A tryptophan lies among the strands of this site, flanked by histidines and glycines, with a proline-rich loop nearby. The target is an RNA 2',3'-cyclic phosphodiesterase from Halomonadaceae, and its partner is an 87-residue minibinder. Every structure and effect described here is computed, by comparing predicted interfaces, and none is measured.

Target sequence: MATPDAPCAPDTGVDIVTQPYRLFFALWPDSELRDRLVTLAHEARRHCGGRATPPDKLHLTLAFLGEAGAAQAESLTAATHRLCMAPGTWRLDHGGHFRGGGIVWLGGDDGAETLTALHRRLAALAEAAAGLSVPSDRPFRPHVTLRRRAKPPPVAWPEVTLDWHYRRVALVASGQRDGQHRYRTLAVSETASG

Starting binder: MKEKARIVLNKKGFLQVITNEGYEAFAMFDKDKLSDEELEDKLSRFMRAQKRDLKEVAGLSEEKIEELEKEILKAILNGEEFKYIIQ

This is the structural model for those sequences.
Amino acid sequence: MATPDAPCAPDTGVDIVTQPYRLFFALWPDSELRDRLVTLAHEARRHCGGRATPPDKLHLTLAFLGEAGAAQAESLTAATHRLCMAPGTWRLDHGGHFRGGGIVWLGGDDGAETLTALHRRLAALAEAAAGLSVPSDRPFRPHVTLRRRAKPPPVAWPEVTLDWHYRRVALVASGQRDGQHRYRTLAVSETASG
Amino acid sequence: MKEKARIVLNKKGFLQVITNEGYEAFAMFDKDKLSDEELEDKLSRFMRAQKRDLKEVAGLSEEKIEELEKEILKAILNGEEFKYIIQ
């Protein structure tokens, strides 16, 4: 069961001289899954409109940590490098829409409980390593955003079933340059040997 | 009087759960591509994913959600429409 090198944010051109950092933990799709998600996002265009998530931005956010200073980011980077986790699988088998922002997304129940446990573990890690609190006013709802500023489908959307095999979590810094979000991977976790 | 949520299935097997808080989920249940067992399993997973919103936004009991799932499955297998509005 070989996987490609751990997927991570591909854009290394982020200018990080501007503080504070905006941090989150994420799973990144490998190239095969990314290509499948791109195809589905394109197919959704005929039904939903809006703008597709760029291929290099497709991800699952596991925990949004918000603004952080350089010392907090450094502490979390070190903690993330030492984080050891088991690989897992999340099945994407239905779509949805959030009216706020016009978000067309994919999700699934199978494997979601494991992702929720991972979310909680990452929230605890962020608190312990950097004193960052994950907002808790909404339950964690794993989803992959395919399109923004889109309408819900009025008719059938292609049937989908995809498996997201993941092995590592990335700590990511988010910023903007020229009006576009840029992501930089600060650290990735280790895969448990077994 | 105001609708909290609705569940809608069309004849082609497109199922939607829509709440008044701006959440919608959907999936295809194509009986020409999936066995009865596969349809039942997919519907079970889909309905579990909606359970929190159906309980918290729409106020449905767990027992009512299970009853609706059975009715929806029958409609899927028979190629029929289904609609349920929650006040």

The binder's third strand pairs with the target's backbone at Gly95, His97 and Arg99, while its helix faces target Asp93, His94, Asp109 and Arg141. All mutations are in the binder, and every residue numbered above 90 belongs to the target. Each mutant is compared with the parent sequence, the best design up to that point.

## Positions 26 and 52

Problem: What do F26V in the third strand and R52K in the helix do together?

Solution: They are predicted to impair binding severely. In the parent, Phe26 lies against target Gly95, Gly96, Pro153 and Trp157, and Arg52 against Pro139. The mutant has no reliable placement on the target. Valine may be too small to cover the glycines, but either mutation could be responsible.

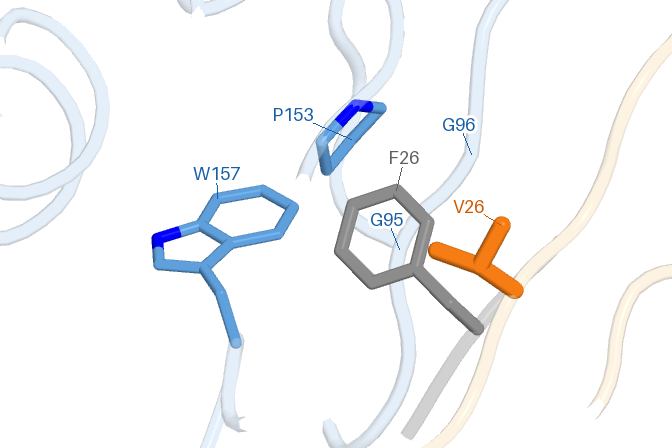
F26V near target Gly95, Gly96, Pro153 and Trp157, with the old side chain gray, the new one orange and the target's residues blue. Throughout, dashed lines are the polar contacts of just the one model drawn; the text goes by what most predictions agree on, which may be fewer bonds.

## Positions 14 and 42

Problem: How does the binder fare with F14L in the second strand and K42E in the helix?

Solution: Computed binding goes down sharply. Phe14 rests on target Pro153, Val155 and Ala156, and Lys42 forms a salt bridge with Glu159. The mutant trades away a ring and sets acid against acid, both plausible costs, but its pose is too uncertain to interpret.

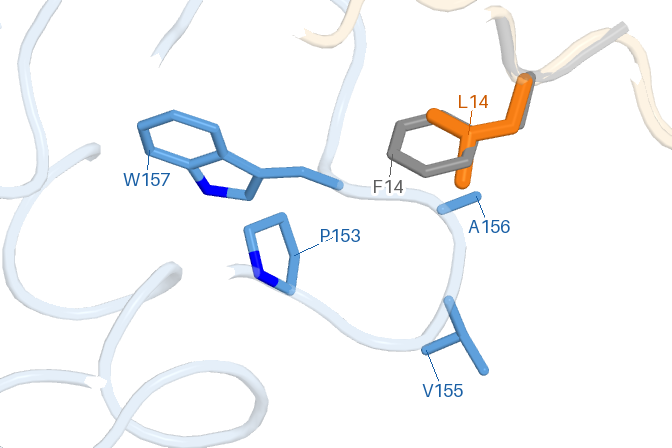
F14L, laid onto the earlier design's pose, beside target Pro153, Val155, Ala156 and Trp157.

## Positions 26 and 46

Problem: What follows from F26L and F46L, which turn two phenylalanines into leucines?

Solution: The mutant scores far below the parent sequence. Phe26 covers the target's glycines and Phe46, in the helix, meets His94. With leucines, no dependable complex emerges. Hydrophobicity alone seems insufficient at one or both positions.

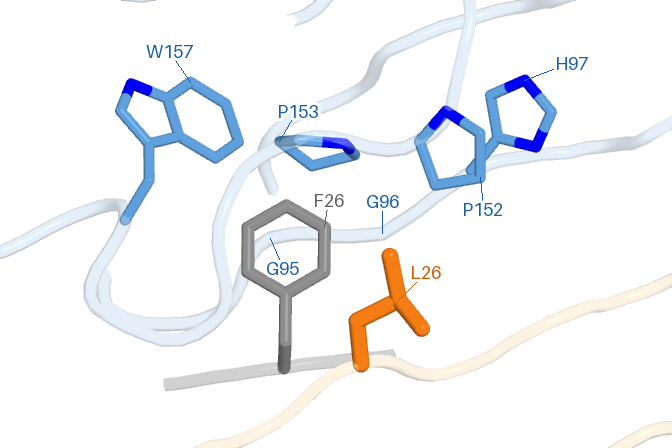
F26L with target Gly95, Gly96, His97, Pro153 and Trp157.

## Position 53

Problem: D53E lengthens an acidic side chain in the helix. What is the effect?

Solution: Predicted affinity increases, and this mutant becomes the parent sequence. Both acids form a salt bridge with target Arg141, though glutamate may reach it more comfortably. Binder Tyr23 also gains a hydrogen bond to Arg141. Around target Glu159, Lys33 replaces Lys42 as the salt-bridge partner and Asp30's unfavorable approach disappears, so the benefit may be partly indirect.

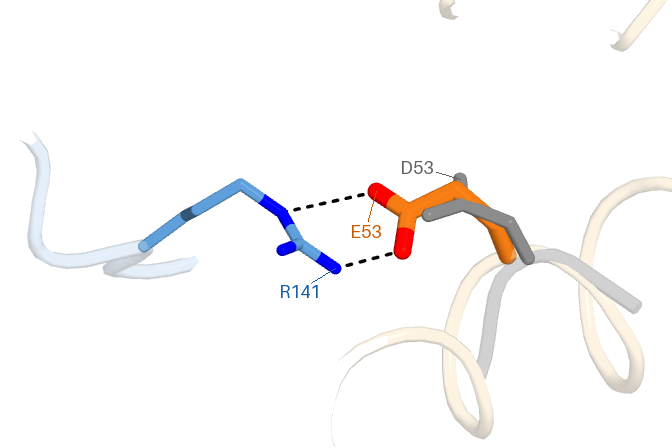
D53E beside target Arg141.

## Position 23

Problem: How does Y23H, an exchange of rings in the third strand, compare?

Solution: It is predicted to diminish binding greatly. Tyr23 fits against target Phe98, Trp105 and Arg141. Histidine keeps the Trp105 contact and the hydrogen bond to Arg141, but no longer lies against Phe98 or Arg141. The larger ring's coverage therefore seems to matter more than the hydrogen bond.

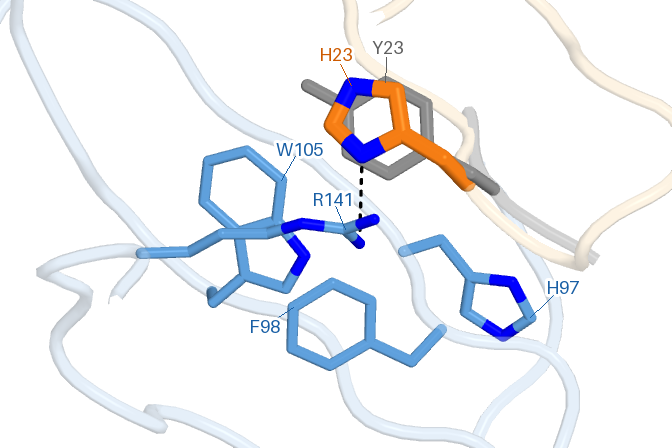
Y23H among target His97, Phe98, Trp105 and Arg141.

## Positions 28 and 30

Problem: What happens with M28L in the third strand and D30N in the following loop?

Solution: The pair is predicted to improve binding, and both are carried forward. Met28 touches target Ala156, whereas leucine reaches Glu159 as well. Asp30 has no lasting contact, whereas asparagine hydrogen-bonds to Glu159, although Tyr23 loses its hydrogen bond to Arg141. A neutral amide should suit an acidic neighbor, but the mutations cannot be credited separately.

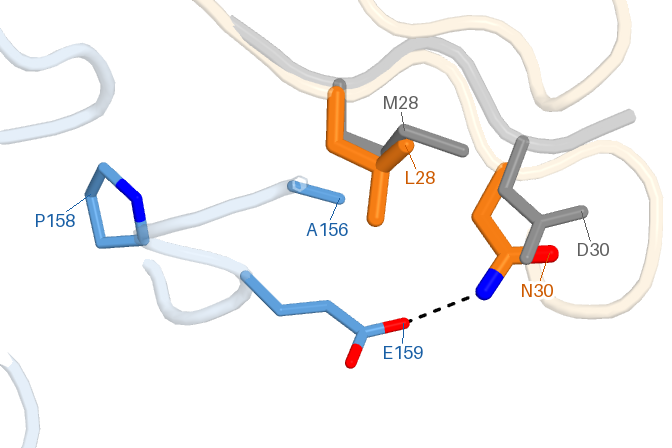
M28L and D30N near target Ala156, Pro158 and Glu159.

## Positions 21 and 53

Problem: E21D, in a loop, and E53D shorten two acids. What results?

Solution: Computed binding is about level, and the parent stays. Position 21 loses a faint contact with target Arg99, while Asp53 retains the salt bridge to Arg141. The contacts do not explain why undoing D53E costs nothing evident here. Its advantage may depend on the surrounding sequence.

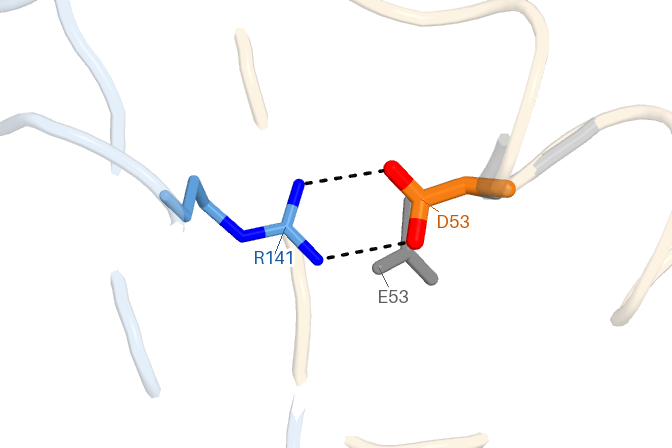
E53D beside target Arg141.

## Positions 14 and 26

Problem: Where do the strand mutations F14V and F26Y leave the binder?

Solution: Predicted affinity decreases. Tyr26 preserves the phenylalanine's contacts, but Val14 only grazes target Ala156, where Phe14 covers both Val155 and Ala156. The bridge from Lys33 to Glu159 also goes. The smaller side chain at 14 is the likelier cause.

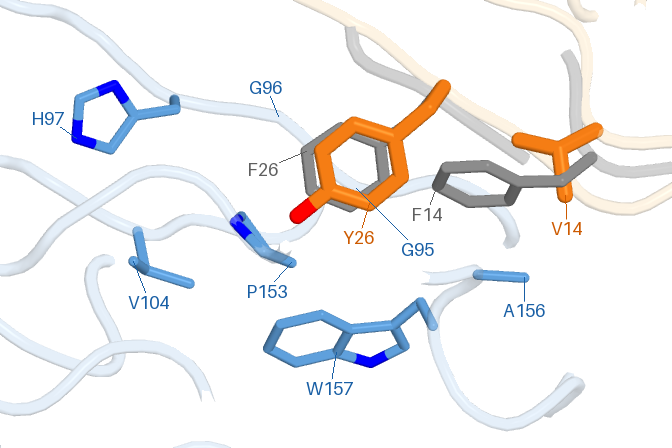
F26Y and F14V with target Gly95, Gly96, Pro153, Ala156 and Trp157.

## Positions 20 and 52

Problem: What comes of making two positions hydrophobic, with N20L in a loop and R52F in the helix?

Solution: The mutant scores about the same as the parent, which is retained. Leu20 makes a backbone hydrogen bond to target Arg99, which Asn20 only brushes. Phe52 keeps the Pro139 contact and removes a positive charge near Arg141. These apparent gains bring no net benefit, but suggest that arginine is dispensable at 52.

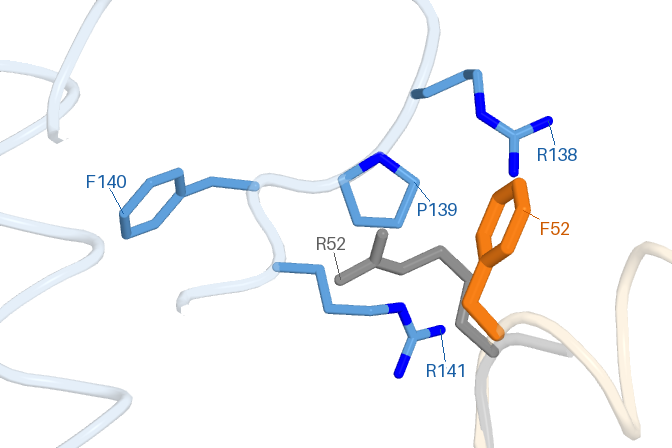
R52F beside target Arg138, Pro139, Phe140 and Arg141.

## Position 46

Problem: How does F46R, which adds a positive charge to the helix, affect the design?

Solution: It is predicted to impair binding. Arg46 still lies against target His94, adding a hydrogen bond to it and a salt bridge to Asp109. However, binder Arg48 loses its bridge to Asp109, and Lys42 replaces Arg45 at Asp93. The arginine appears to reshuffle existing charge pairs at the price of an aromatic ring.

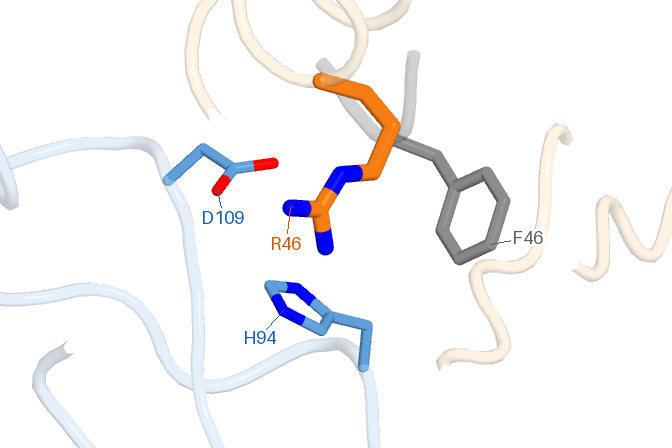
F46R with target His94 and Asp109.

## Positions 20 and 45

Problem: What is the effect of introducing acids through N20D in a loop and R45E in the helix?

Solution: Computed binding goes down. Asp20, like asparagine, hardly reaches target Arg99. Arg45 bridges to Asp93, despite lying near Arg91, whereas Glu45 faces the like charges of Asp93 and Asp110. Repulsion is a reasonable explanation, although N20D may contribute and Asn30 also loses its bond to Glu159.

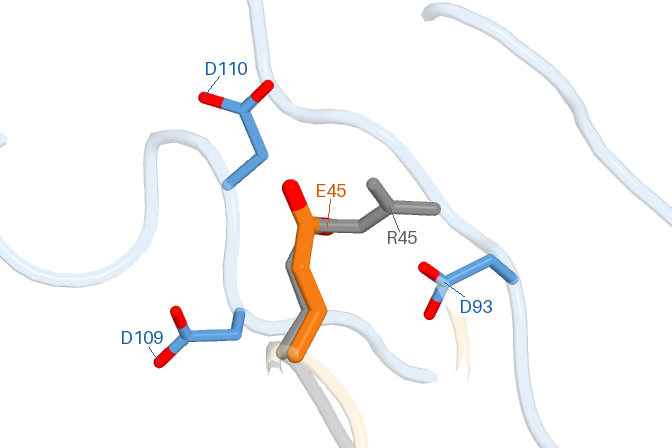
R45E near target Asp93, Asp109 and Asp110.

## Positions 20 and 50

Problem: And if N20D is combined with Q50H in the helix?

Solution: This mutant scores below the parent sequence. His50 presses against target His94 and hydrogen-bonds to it, where Gln50 makes only glancing contact. Asp20 remains marginal at Arg99. Other contacts form along the target's proline-rich loop, but Asn30 and Lys33 both release Glu159, which may outweigh the gains.

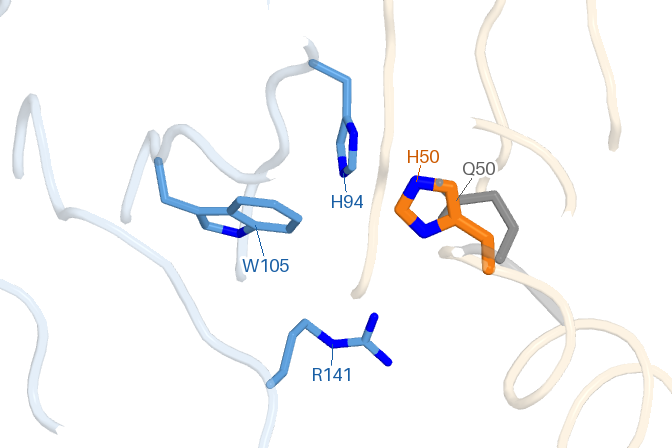
Q50H with target His94, Trp105 and Arg141.

## Positions 33 and 49

Problem: K33R in a loop and A49I in the helix both add bulk. How do they fare?

Solution: They are predicted to diminish binding. Arg33 keeps the salt bridge to target Glu159. Ile49 sits against His94, Gly108 and Asp109, in a region that alanine scarcely touches, while Tyr23 stops resting on Arg141. Crowding is possible, but neither mutation is tested alone.

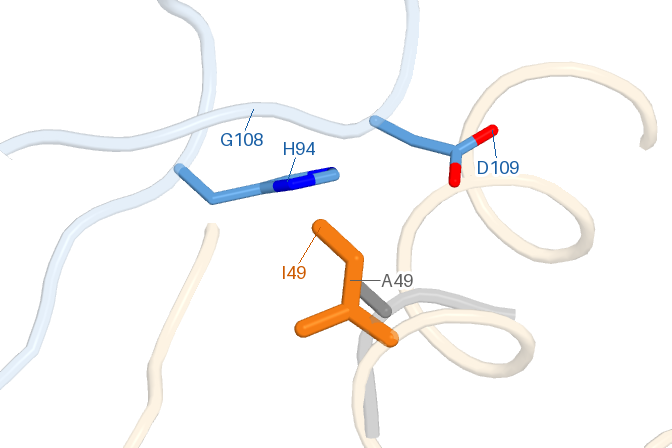
A49I beside target His94, Gly108 and Asp109.

## Positions 22 and 48

Problem: What do G22E in the third strand and R48K in the helix do?

Solution: Predicted affinity decreases. Glu22 keeps the backbone hydrogen bond to target Arg99, and Lys48 keeps arginine's contact and salt bridge with Asp109. The contacts leave this result unexplained.

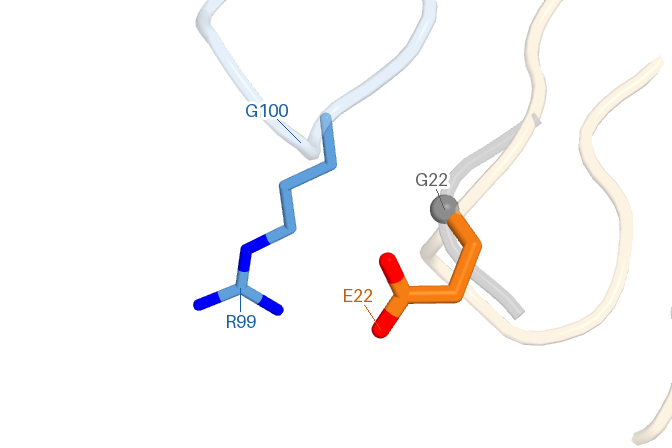
G22E beside target Arg99 and Gly100.

## Position 26

Problem: What does F26Y do on its own?

Solution: Computed binding is essentially unchanged, so Phe26 stays. Tyrosine retains the ring's contacts, reaches target Pro158 and hydrogen-bonds to the backbone of Gly96. Either ring seems to fit, which points to F14V as the liability in the earlier pairing.

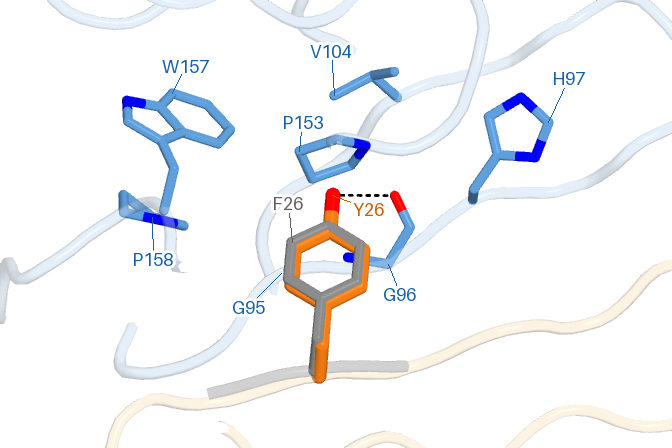
F26Y with target Gly95, Gly96, Pro153, Trp157 and Pro158.

## Position 46 again

Problem: How does the binder respond to F46D in the helix?

Solution: Computed binding goes down steeply. The parent's ring rests on target His94, but the mutant cannot be placed with any certainty. Aspartate offers little surface and probably brings a negative charge near Asp109, which could explain why it fares worse than arginine.

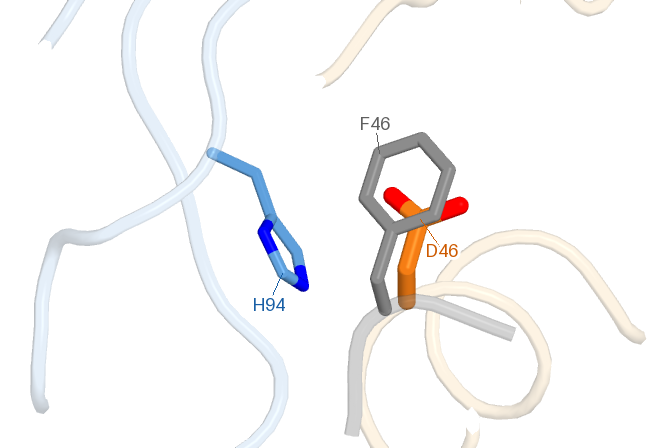
F46D beside target His94.

## Positions 14 and 52

Problem: What follows when F14L in the second strand accompanies R52P in the helix?

Solution: The mutant scores below its parent. Leu14 only skims target Val155 and Ala156, and Pro52 loses the Pro139 contact. Leu28 and Asn30 also part from Glu159. Proline may distort the helix and leucine may leave a gap, but their shares are unknown.

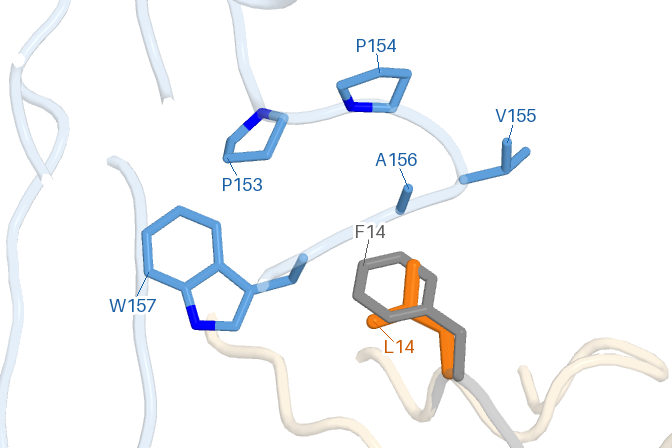
F14L along target Pro153, Pro154, Val155, Ala156 and Trp157.

## Positions 16 and 34

Problem: What is the result of Q16R in the second strand with L34Y in a loop?

Solution: The pair is predicted to boost binding, and both are kept. Neither original residue holds a steady contact. Arg16 now lies against target Pro154 and hydrogen-bonds to its backbone, while Tyr34 does likewise with Glu159. Phe14 spreads onto Pro153 and Pro154, and Asn10 bonds to the backbone of Val155. The interface appears to widen, through either mutation or both.

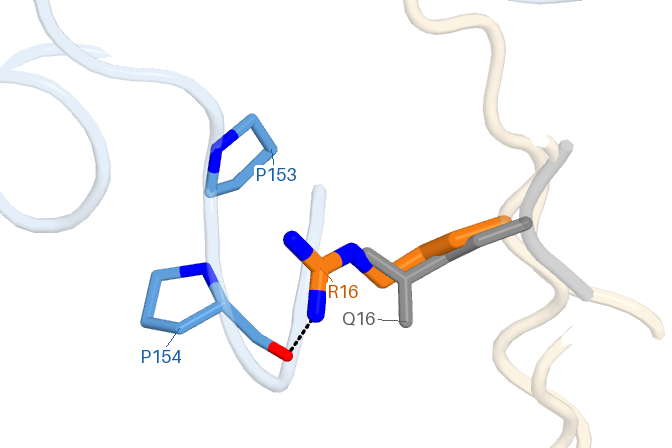
Q16R beside target Pro153 and Pro154.

## What the target wants

The best design carries Q16R, M28L, D30N, L34Y and D53E. It scores far above the starting binder, and its interface is predicted with confidence.

Final binder: MKEKARIVLNKKGFLRVITNEGYEAFALFNKDKYSDEELEDKLSRFMRAQKRELKEVAGLSEEKIEELEKEILKAILNGEEFKYIIQ

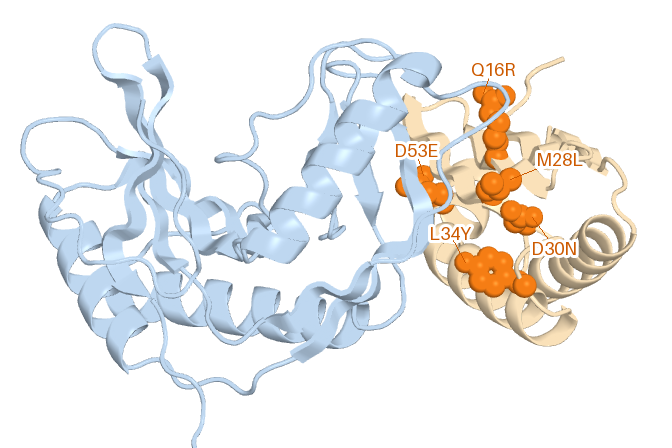
The final complex, with the target pale blue, the binder pale orange and side chains that differ from the start as orange spheres.

The predictions favor a binder strand paired with the target's backbone through positions 22, 24 and 26, supported by aromatic rings. Tyr23 covers target Phe98 and Trp105, Phe46 meets His94, and phenylalanine or tyrosine at 26 covers Gly95 and Gly96. The clearest evidence is at 23 and 46, where single mutations isolate the effect. Phe14 appears best for the target's Pro153 to Trp157 loop, with Arg16 alongside.

Around these rings, the predictions favor complementary charges: binder Arg45 and Arg48 facing target Asp93 and Asp109, and an acid at 53 facing Arg141. Target Glu159 suits positive or hydrogen-bonding partners such as Lys33 and Tyr34.

They disfavor smaller replacements for the rings and a charge at 46. Less certainly, since these come with other mutations, they disfavor acids at 42 or 45 and proline at 52. Added contacts alone are a poor guide, especially when they displace existing ones.